A nanobody against the nucleoid-associated protein CMP61_06125

The binder covers a patch of CMP61_06125, a nucleoid-associated protein from a Flavobacteriales bacterium, where a helix runs into neighbouring strands. The surface mixes small nonpolar side chains with polar and charged ones. All structures and binding changes here are computed, not measured in a laboratory.

Target sequence: MFGDMMGKLQEAQQKMEEVKDKLDAISVVGEAQGVKVVVNGNKVVTAIDIPQMIIDDRDKEQIEDLLLLALNRGLESADKVAQSEGASAMKGMLPNIPGL

Starting nanobody, 124 residues: QVQLVESGGGLVQPGGSLRLSCAASGFTGGISSMAWFRQAPGKEREGVSWLDLILETTTYVDSVKDRFTISRHNANNTVYLQMNMLKPEDTAIYYCAARVGYSRDREPSGFDYWGQGTQVTVSS

Co-folded model of the target and the binder:
Amino acid sequence: MFGDMMGKLQEAQQKMEEVKDKLDAISVVGEAQGVKVVVNGNKVVTAIDIPQMIIDDRDKEQIEDLLLLALNRGLESADKVAQSEGASAMKGMLPNIPGL
Amino acid sequence: QVQLVESGGGLVQPGGSLRLSCAASGFTGGISSMAWFRQAPGKEREGVSWLDLILETTTYVDSVKDRFTISRHNANNTVYLQMNMLKPEDTAIYYCAARVGYSRDREPSGFDYWGQGTQVTVSS
Repeated sequence: MFGDMMGKLQEAQQKMEEVKDKLDAISVVGEAQGVKVVVNGNKVVTAIDIPQMIIDDRDKEQIEDLLLLALNRGLESADKVAQSEGASAMKGMLPNIPGL
Repeated sequence: QVQLVESGGGLVQPGGSLRLSCAASGFTGGISSMAWFRQAPGKEREGVSWLDLILETTTYVDSVKDRFTISRHNANNTVYLQMNMLKPEDTAIYYCAARVGYSRDREPSGFDYWGQGTQVTVSS
């Protein structure tokens, strides 16, 4: 019984690592007034795209405010994807254990 | 099974046009970018055009700018390269490439999957 539970825990760990690899390949975009931030499913920021028109306005506070907004929106979207992928992986790994 | 299959190559007179296609199949995750590369005899493989599928932007090497257009169909993972005003120096094997996971790396080493190539010959 203990060895069977350890085998199931190792299987769950392997599947969660597969989810982590899948999340590296998923990208979402956070945006605020054309400022875009690309975030992967593991919440790594992989690109920032600031329209040249916003740069040309030379408004430092606007750039900082829009970037902050886009970053937080992108991170929120990435977190939702990570939760969804994690939940799906846990659901597929749930064993037929009585009482669960 | 991940596959990229190019088509549309051939022999064309200078000033002519060709449209290359690249059909991507077997991808279960998101393709983040697709690109066209080319290799002429005795030369290194060089980038031609890049399509960023996340930011929806296109980039071209200067020598083909305003003559070549990269595009895609929304419903399938098929990317096209419309080649107009073709010149003898455009003669090469053209390769389609794809990347999973986001990056702005435009070098051949930055792409994970490659097609077999399609020959384009522009005869003088």

Numbering is sequential along each chain, not by an antibody scheme. From the binder's CDR2 loop, I54 rests on target S27 and V38, and L55 on target K36 and V38. From CDR3, V100 meets target A25 on the helix, Y102 covers target V38, T46 and A47, and R104 hydrogen-bonds to the backbone of target I48. Every swap is in the binder, and each candidate is made from and compared with the incumbent, the best design so far.

Problem: How does binding shift, if at all, with Y102R and R104S?

Solution: It is predicted to shift sharply downward. The swaps remove the ring covering target V38, T46 and A47 and the arginine that bonds to the target I48 backbone. Charged arginine seems a poor cover for that largely nonpolar patch, and serine has little reach. The candidate cannot be placed reliably, and neither swap can be blamed alone.

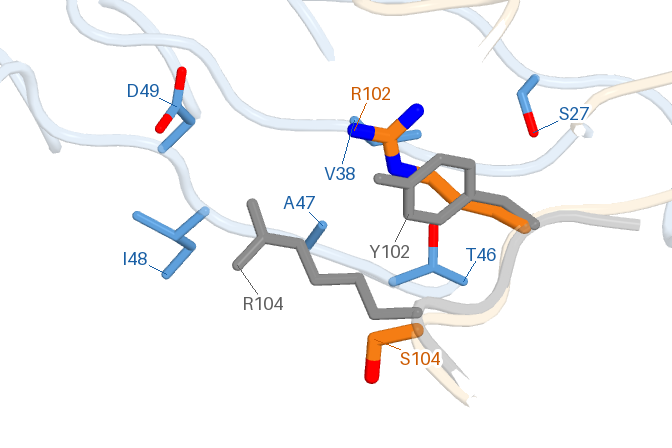
Y102R and R104S laid onto the earlier pose near target V38, T46, A47 and I48, with old side chains gray, new ones orange and target residues blue. Here and below, any dashes link polar atoms that lie close in one sampled model; the text follows the consensus of the predictions, so the two can differ.

Problem: Colleagues disagree over whether S33V with I54A binds more poorly or more strongly than the incumbent. What is your opinion?

Solution: Much more poorly, the prediction says. Binder S33, in CDR1, has no consistent contact to lose, whereas alanine at 54 gives up most of the side chain lying against target S27 and V38. That may leave a gap, though no dependable pose emerges to show it.

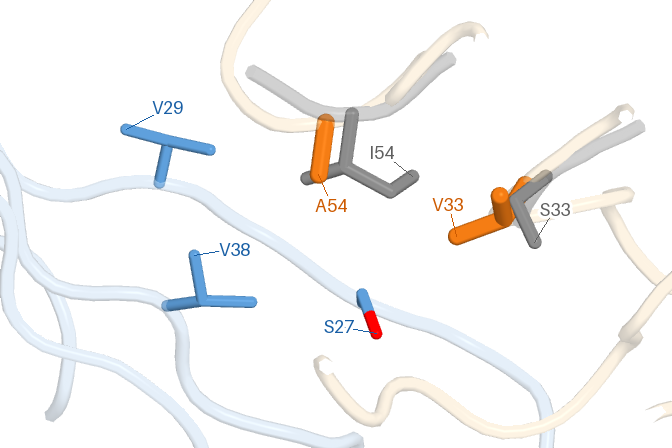
I54A and S33V, with target S27, V29 and V38.

Problem: Suppose G101Y is introduced. What happens to binding?

Solution: It is expected to weaken greatly. Binder G101, in CDR3, only grazes target D24 and A25. Tyrosine adds bulk and gives up glycine's backbone freedom, and this loop may not accommodate the change. With the candidate's position unresolved, that remains an inference.

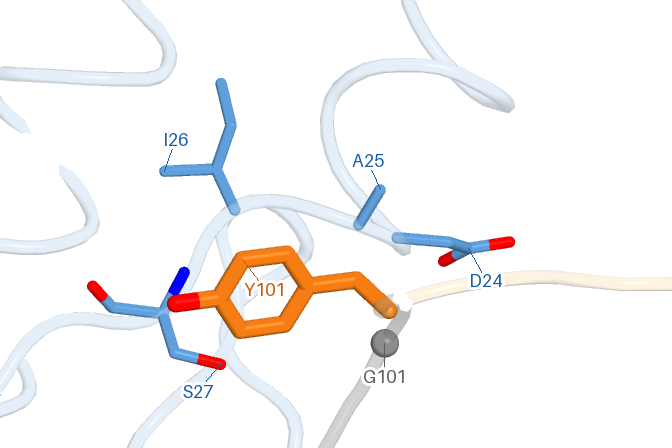
G101Y laid onto the earlier pose, beside target D24, A25, I26 and S27.

Problem: How should I54V with L55V rank against the incumbent?

Solution: Far below it in predicted binding. Both CDR2 residues stay hydrophobic, but each loses a carbon. The originals share target V38 and extend to target S27 and K36, so the shorter pair may fail to span that surface. No trustworthy pose is available to confirm this.

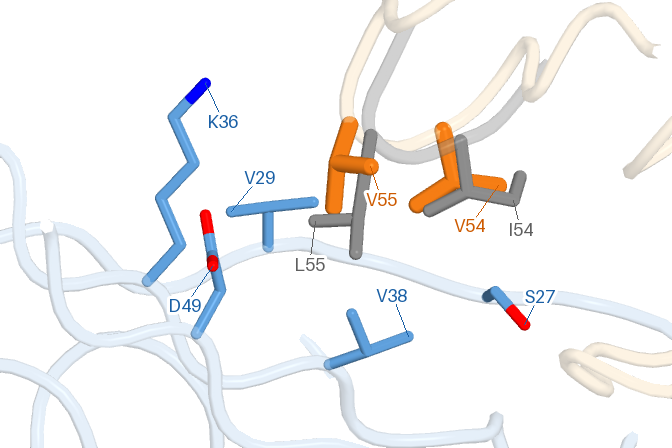
I54V and L55V, with target S27, V29, K36, V38 and D49.

Problem: Any binding penalty or bonus from I54T?

Solution: A computed penalty. Threonine keeps isoleucine's branching near the backbone, but it is shorter and carries a hydroxyl. The pose becomes uncertain, and a reasonable reading is that the spot beside target S27 and V38 prefers a fuller nonpolar side chain.

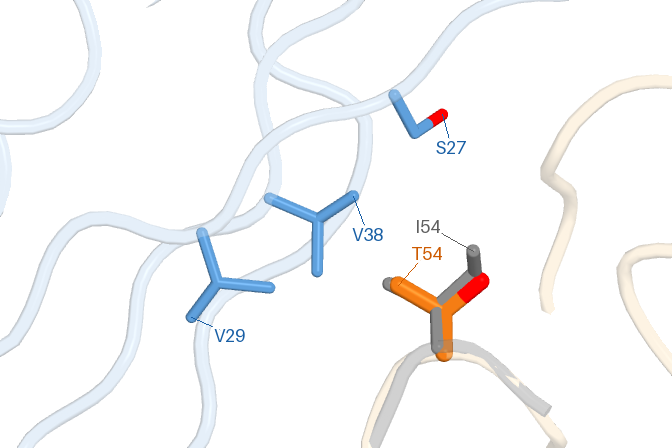
I54T, with target S27, V29 and V38.

Problem: Would G101A with Y102F make the binder better or worse?

Solution: It looks much worse in the prediction. The changes are small: a methyl group appears beside target D24 and A25, and the ring over target V38, T46 and A47 loses its hydroxyl. Yet the binder no longer settles convincingly on the target. The contacts do not reveal which change matters.

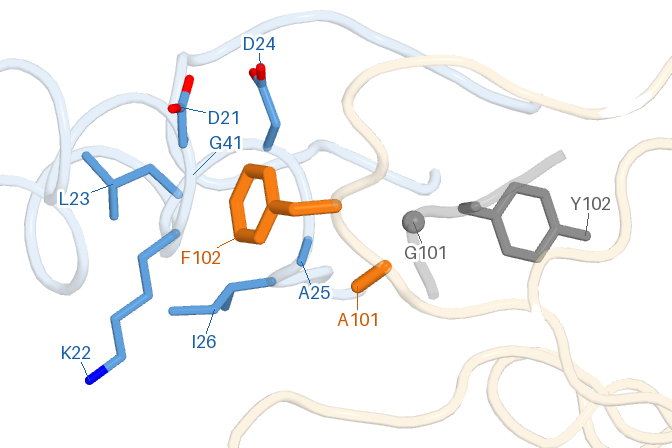
Y102F and G101A laid onto the earlier pose, with target D21, K22, D24 and A25 among the residues drawn.

Problem: Which way, if any, does binding move with L55F and Y102T?

Solution: The modelled move is steeply downward, with no reliable placement. A rigid ring replaces the leucine against target K36 and V38, while a small threonine replaces the ring over target V38, T46 and A47. Crowding at the first site and lost coverage at the second are both plausible.

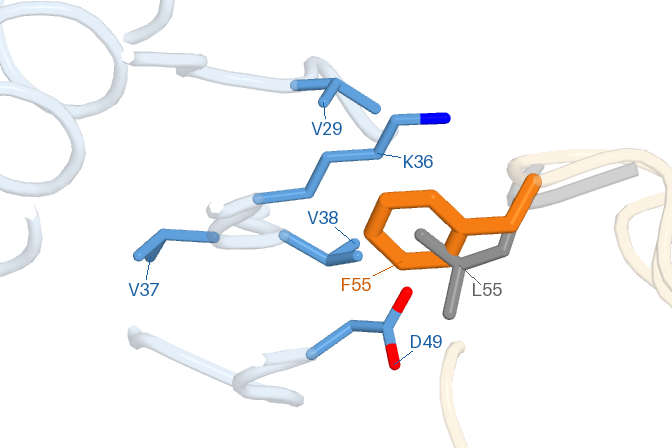
L55F laid onto the earlier pose, near target K36, V38 and D49.

Problem: One colleague expects I54A alone to help, another to hurt. Who has the prediction on their side?

Solution: The second, since predicted binding falls and the pose is uncertain. Like threonine, alanine probably cannot fill the space against target S27 and V38. The loss is smaller than with S33V alongside, which suggests that S33V does harm of its own in that pair.

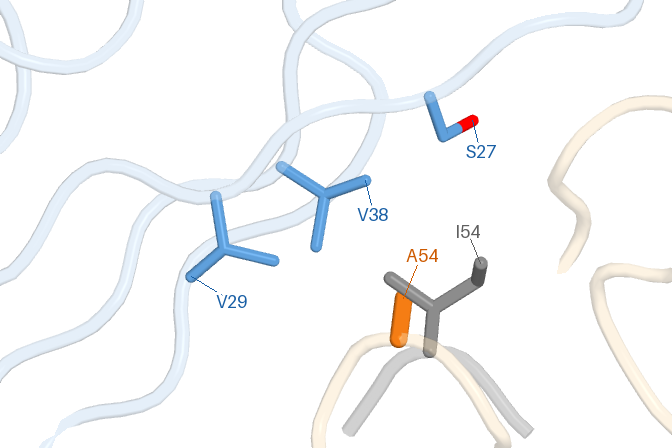
I54A, with target S27, V29 and V38.

Problem: Suppose the binder takes G29F. What becomes of its binding?

Solution: It is predicted to improve. Glycine at this CDR1 position makes no lasting contact, whereas phenylalanine lies against target K22 and I26. A lysine has a long hydrocarbon stem beneath its charge, and the ring probably gains by covering such nonpolar surface. G29F is carried forward in the new incumbent.

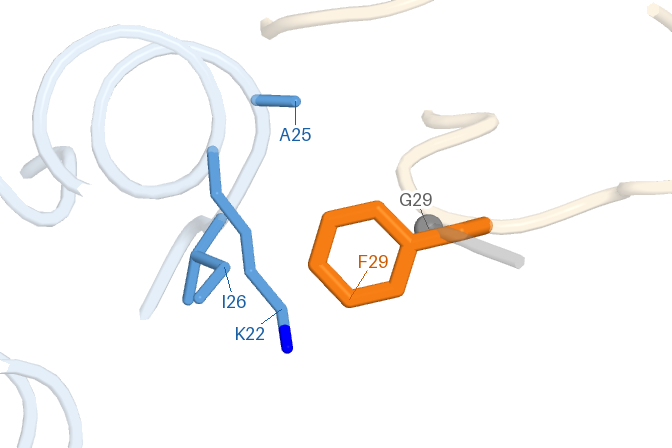
G29F, with target K22, A25 and I26.

Problem: Where does G101Y rank when made on this incumbent?

Solution: Far below it, by the prediction. The glycine again lies lightly against target D24 and A25, and the tyrosine version again has no credible pose. Having F29 on the binder is evidently not enough to accommodate this ring.

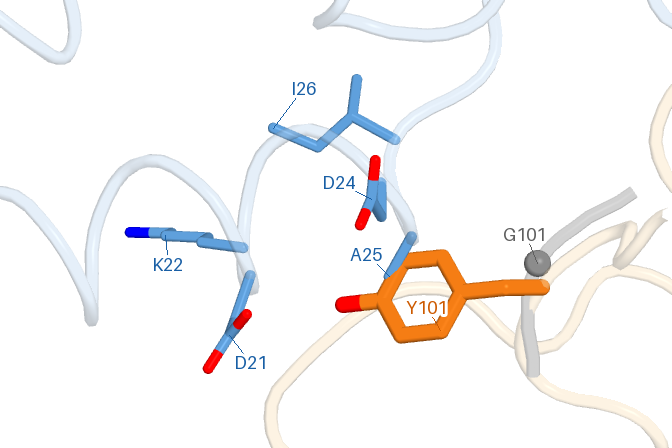
G101Y laid onto the earlier pose, near target D21, K22, D24 and A25.

Problem: Is there a cost or a gain from G30P with G101S?

Solution: A predicted cost. Proline at binder position 30 loses glycine's faint touch on target A25, and serine at 101 only brushes target D24 and A25, as before. Binder R104 gains contact with target A47 and a salt bridge to target D49, but binder F29 leaves target I26. Replacing the flexible glycines may shift the loops, although the swaps cannot be judged separately.

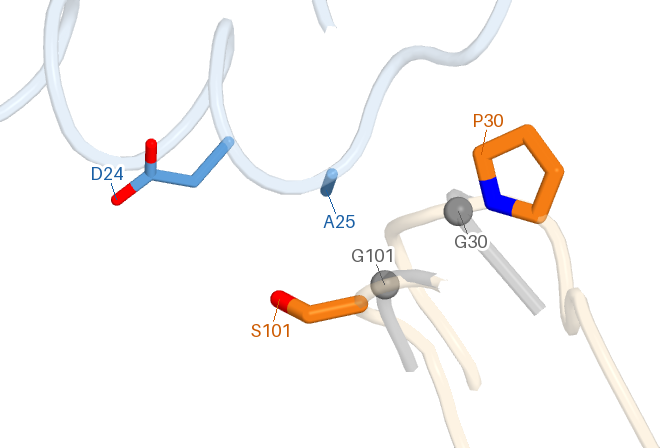
G101S and G30P, with target D24 and A25.

Problem: Does L55F alone leave the binder better or worse?

Solution: Much worse in the modelling, which finds no firm placement. Leucine fits against target K36 and V38, and phenylalanine is also hydrophobic but larger and flat. This site therefore seems to select for shape as well as nonpolar character.

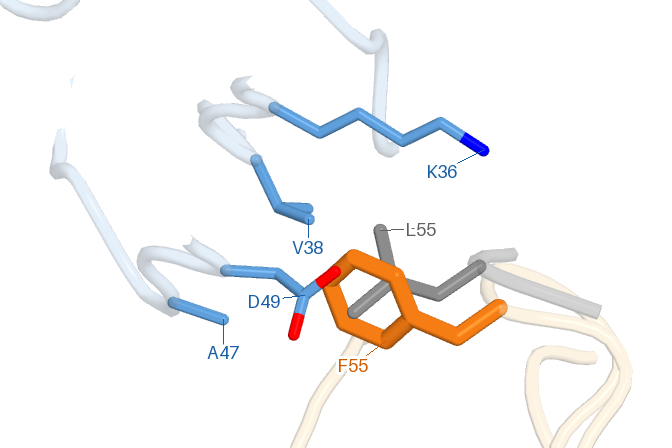
L55F, with target K36, V38, A47 and D49.

Problem: How does binding respond, if at all, to G101Y with R106L?

Solution: It shifts upward in the prediction. Where glycine merely skims the helix, Y101 now rests on target D24 and A25 and hydrogen-bonds to target D21, whose carboxylate suits a hydroxyl partner. Binder F29 trades target I26 for D21, and binder R104 gains contact with target A47.

Position 106, also in CDR3, has no persistent target contact as either arginine or leucine. Yet G101Y alone fares very badly on the same incumbent, so R106L makes the difference for this tyrosine. It may alter how the loop sits, but the contacts do not explain it, and R106L is untested alone. Both swaps join G29F in the new incumbent.

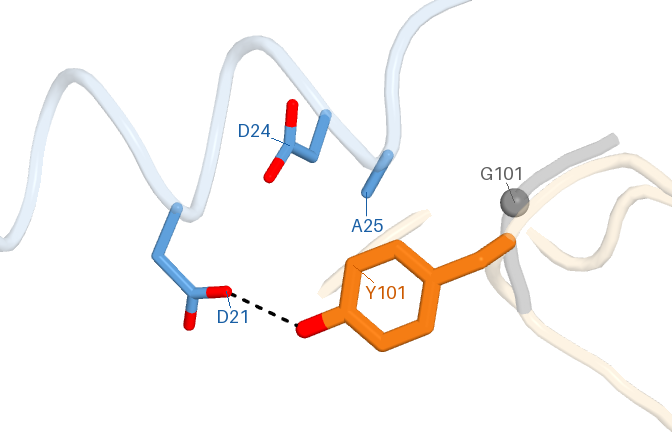
G101Y, with target D21, D24 and A25.

Problem: A colleague asks your opinion of L55R with Y101G. Does it bind more strongly or more poorly than the incumbent?

Solution: Far more poorly, as computed. Arginine brings a positive charge next to target K36, where leucine offers nonpolar contact, and glycine removes the ring and its hydrogen bond to target D21. Either could hurt, and the candidate yields no clear pose to inspect.

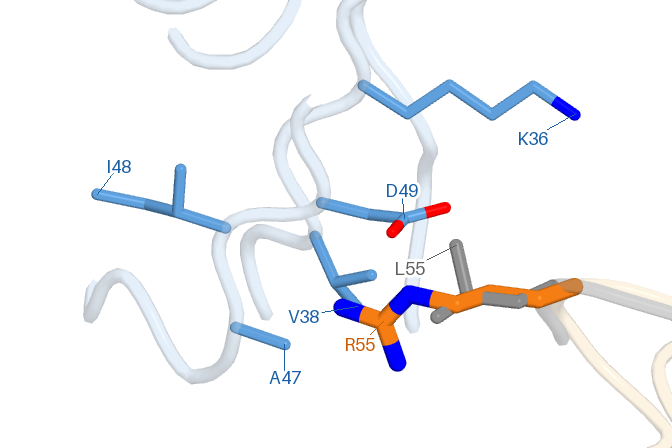
L55R laid onto the earlier pose, near target K36, V38 and D49.

Problem: Suppose F29N is made. What follows for binding?

Solution: It is expected to weaken. In the incumbent, binder F29 spreads across target D21, K22 and A25, while asparagine keeps only A25. Although this stretch of helix is charged, it appears to favor a broad ring over a small polar group.

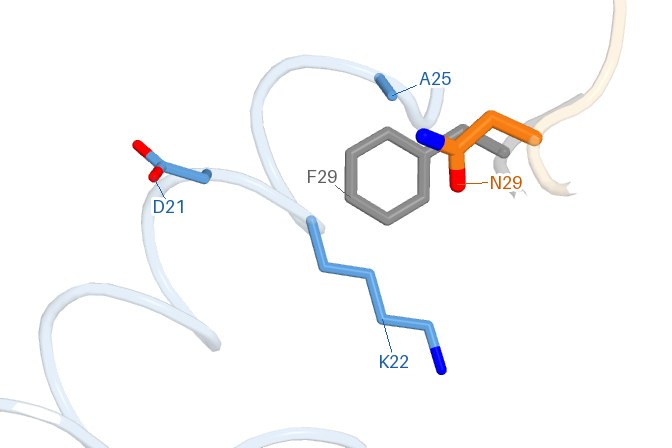
F29N, with target D21, K22 and A25.

Problem: How does F29I with V100L rank beside the incumbent?

Solution: Far lower in predicted binding. Isoleucine holds target K22 and A25 but misses D21, and the longer leucine at 100 makes less contact with target A25 than valine does. Binder Y101 also loses its hydrogen bond to target D21. The residues around the helix seem to fit as a group, and the blame cannot be divided.

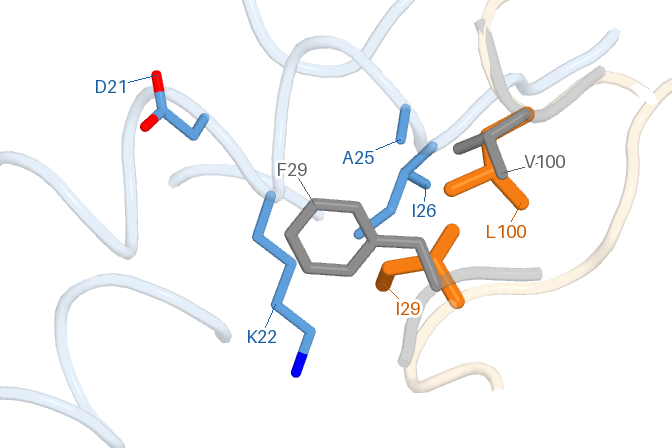
F29I and V100L, with target D21, K22, A25 and I26.

Problem: Any penalty or reward from F29N with Y101G?

Solution: A penalty is predicted. With both rings gone, binder N29 only brushes target I26, G101 only skims target D24 and A25, and the hydrogen bond to target D21 disappears. Binder F27 comes to rest on target A25, while binder R104 leaves target A47. The new contact apparently cannot replace the lost coverage of the helix.

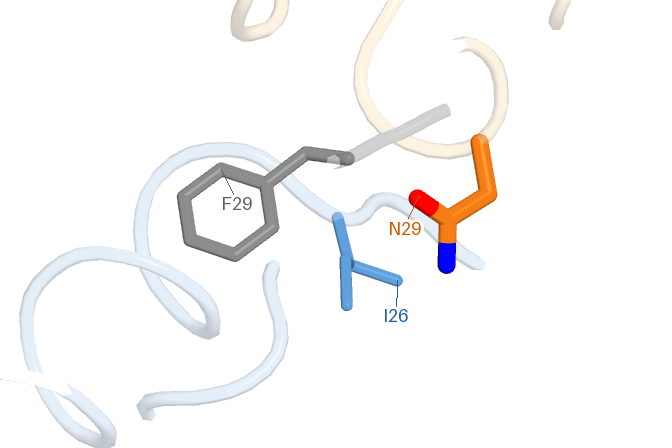
F29N beside target I26, with the old binder laid onto the new pose.

Problem: Would F29N with I54L improve the binder or set it back?

Solution: The prediction is a large setback. Asparagine has only faint contact with target K22 and A25, and leucine at 54 keeps target V38 but moves from target S27 to V29. Binder L55 gains target D49 and binder E56 forms a salt bridge with target K36, yet binder Y101 loses its bond to target D21. The loss exceeds that from F29N alone, suggesting that even isoleucine's isomer seats the binder differently.

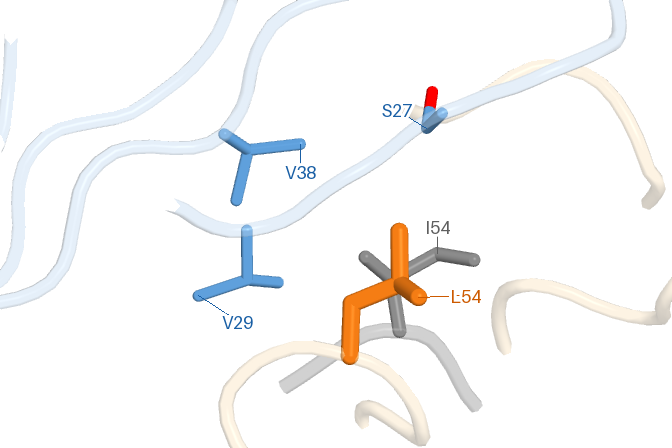
I54L, with target S27, V29 and V38.

The best design overall carries G29F, G101Y and R106L. It is predicted to bind far better than the starting nanobody, with moderate confidence in the modelled interface.

Final sequence: QVQLVESGGGLVQPGGSLRLSCAASGFTFGISSMAWFRQAPGKEREGVSWLDLILETTTYVDSVKDRFTISRHNANNTVYLQMNMLKPEDTAIYYCAARVYYSRDLEPSGFDYWGQGTQVTVSS

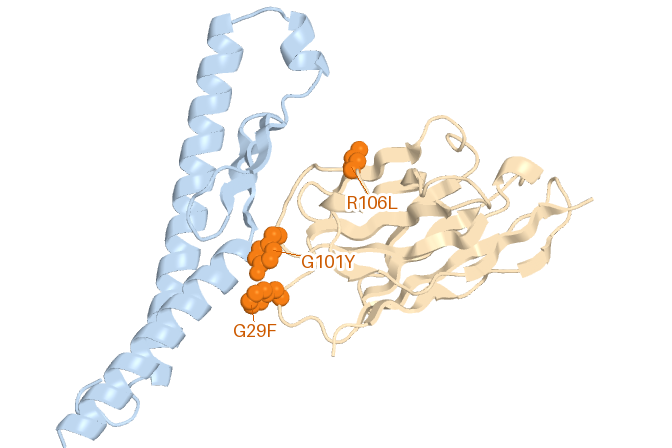
The whole final complex, with the target pale blue, the binder pale orange and the side chains that differ from the start as orange spheres.

What does this target want from a binder? On the helix, the predictions favor aromatic cover: phenylalanine at binder position 29 across target D21, K22 and A25, and tyrosine at 101 over target D24 and A25, hydrogen-bonded to D21. That tyrosine is favored only with leucine at 106. Compact V100 stays beside them on target A25.

On the strands, they favor isoleucine at binder position 54 and leucine at 55, nonpolar shapes fitted around target V38. Binder Y102 covers target V38, T46 and A47, while binder R104 touches target A47, bonds to the I48 backbone and forms a salt bridge with D49. The case for keeping V100, Y102 and R104 is less direct, since each is changed only alongside another swap.

The predictions argue against a small or polar residue at 54, phenylalanine at 55, asparagine at 29, and tyrosine at 101 while arginine remains at 106. They also counsel against trading the fit on the helix for a salt bridge elsewhere.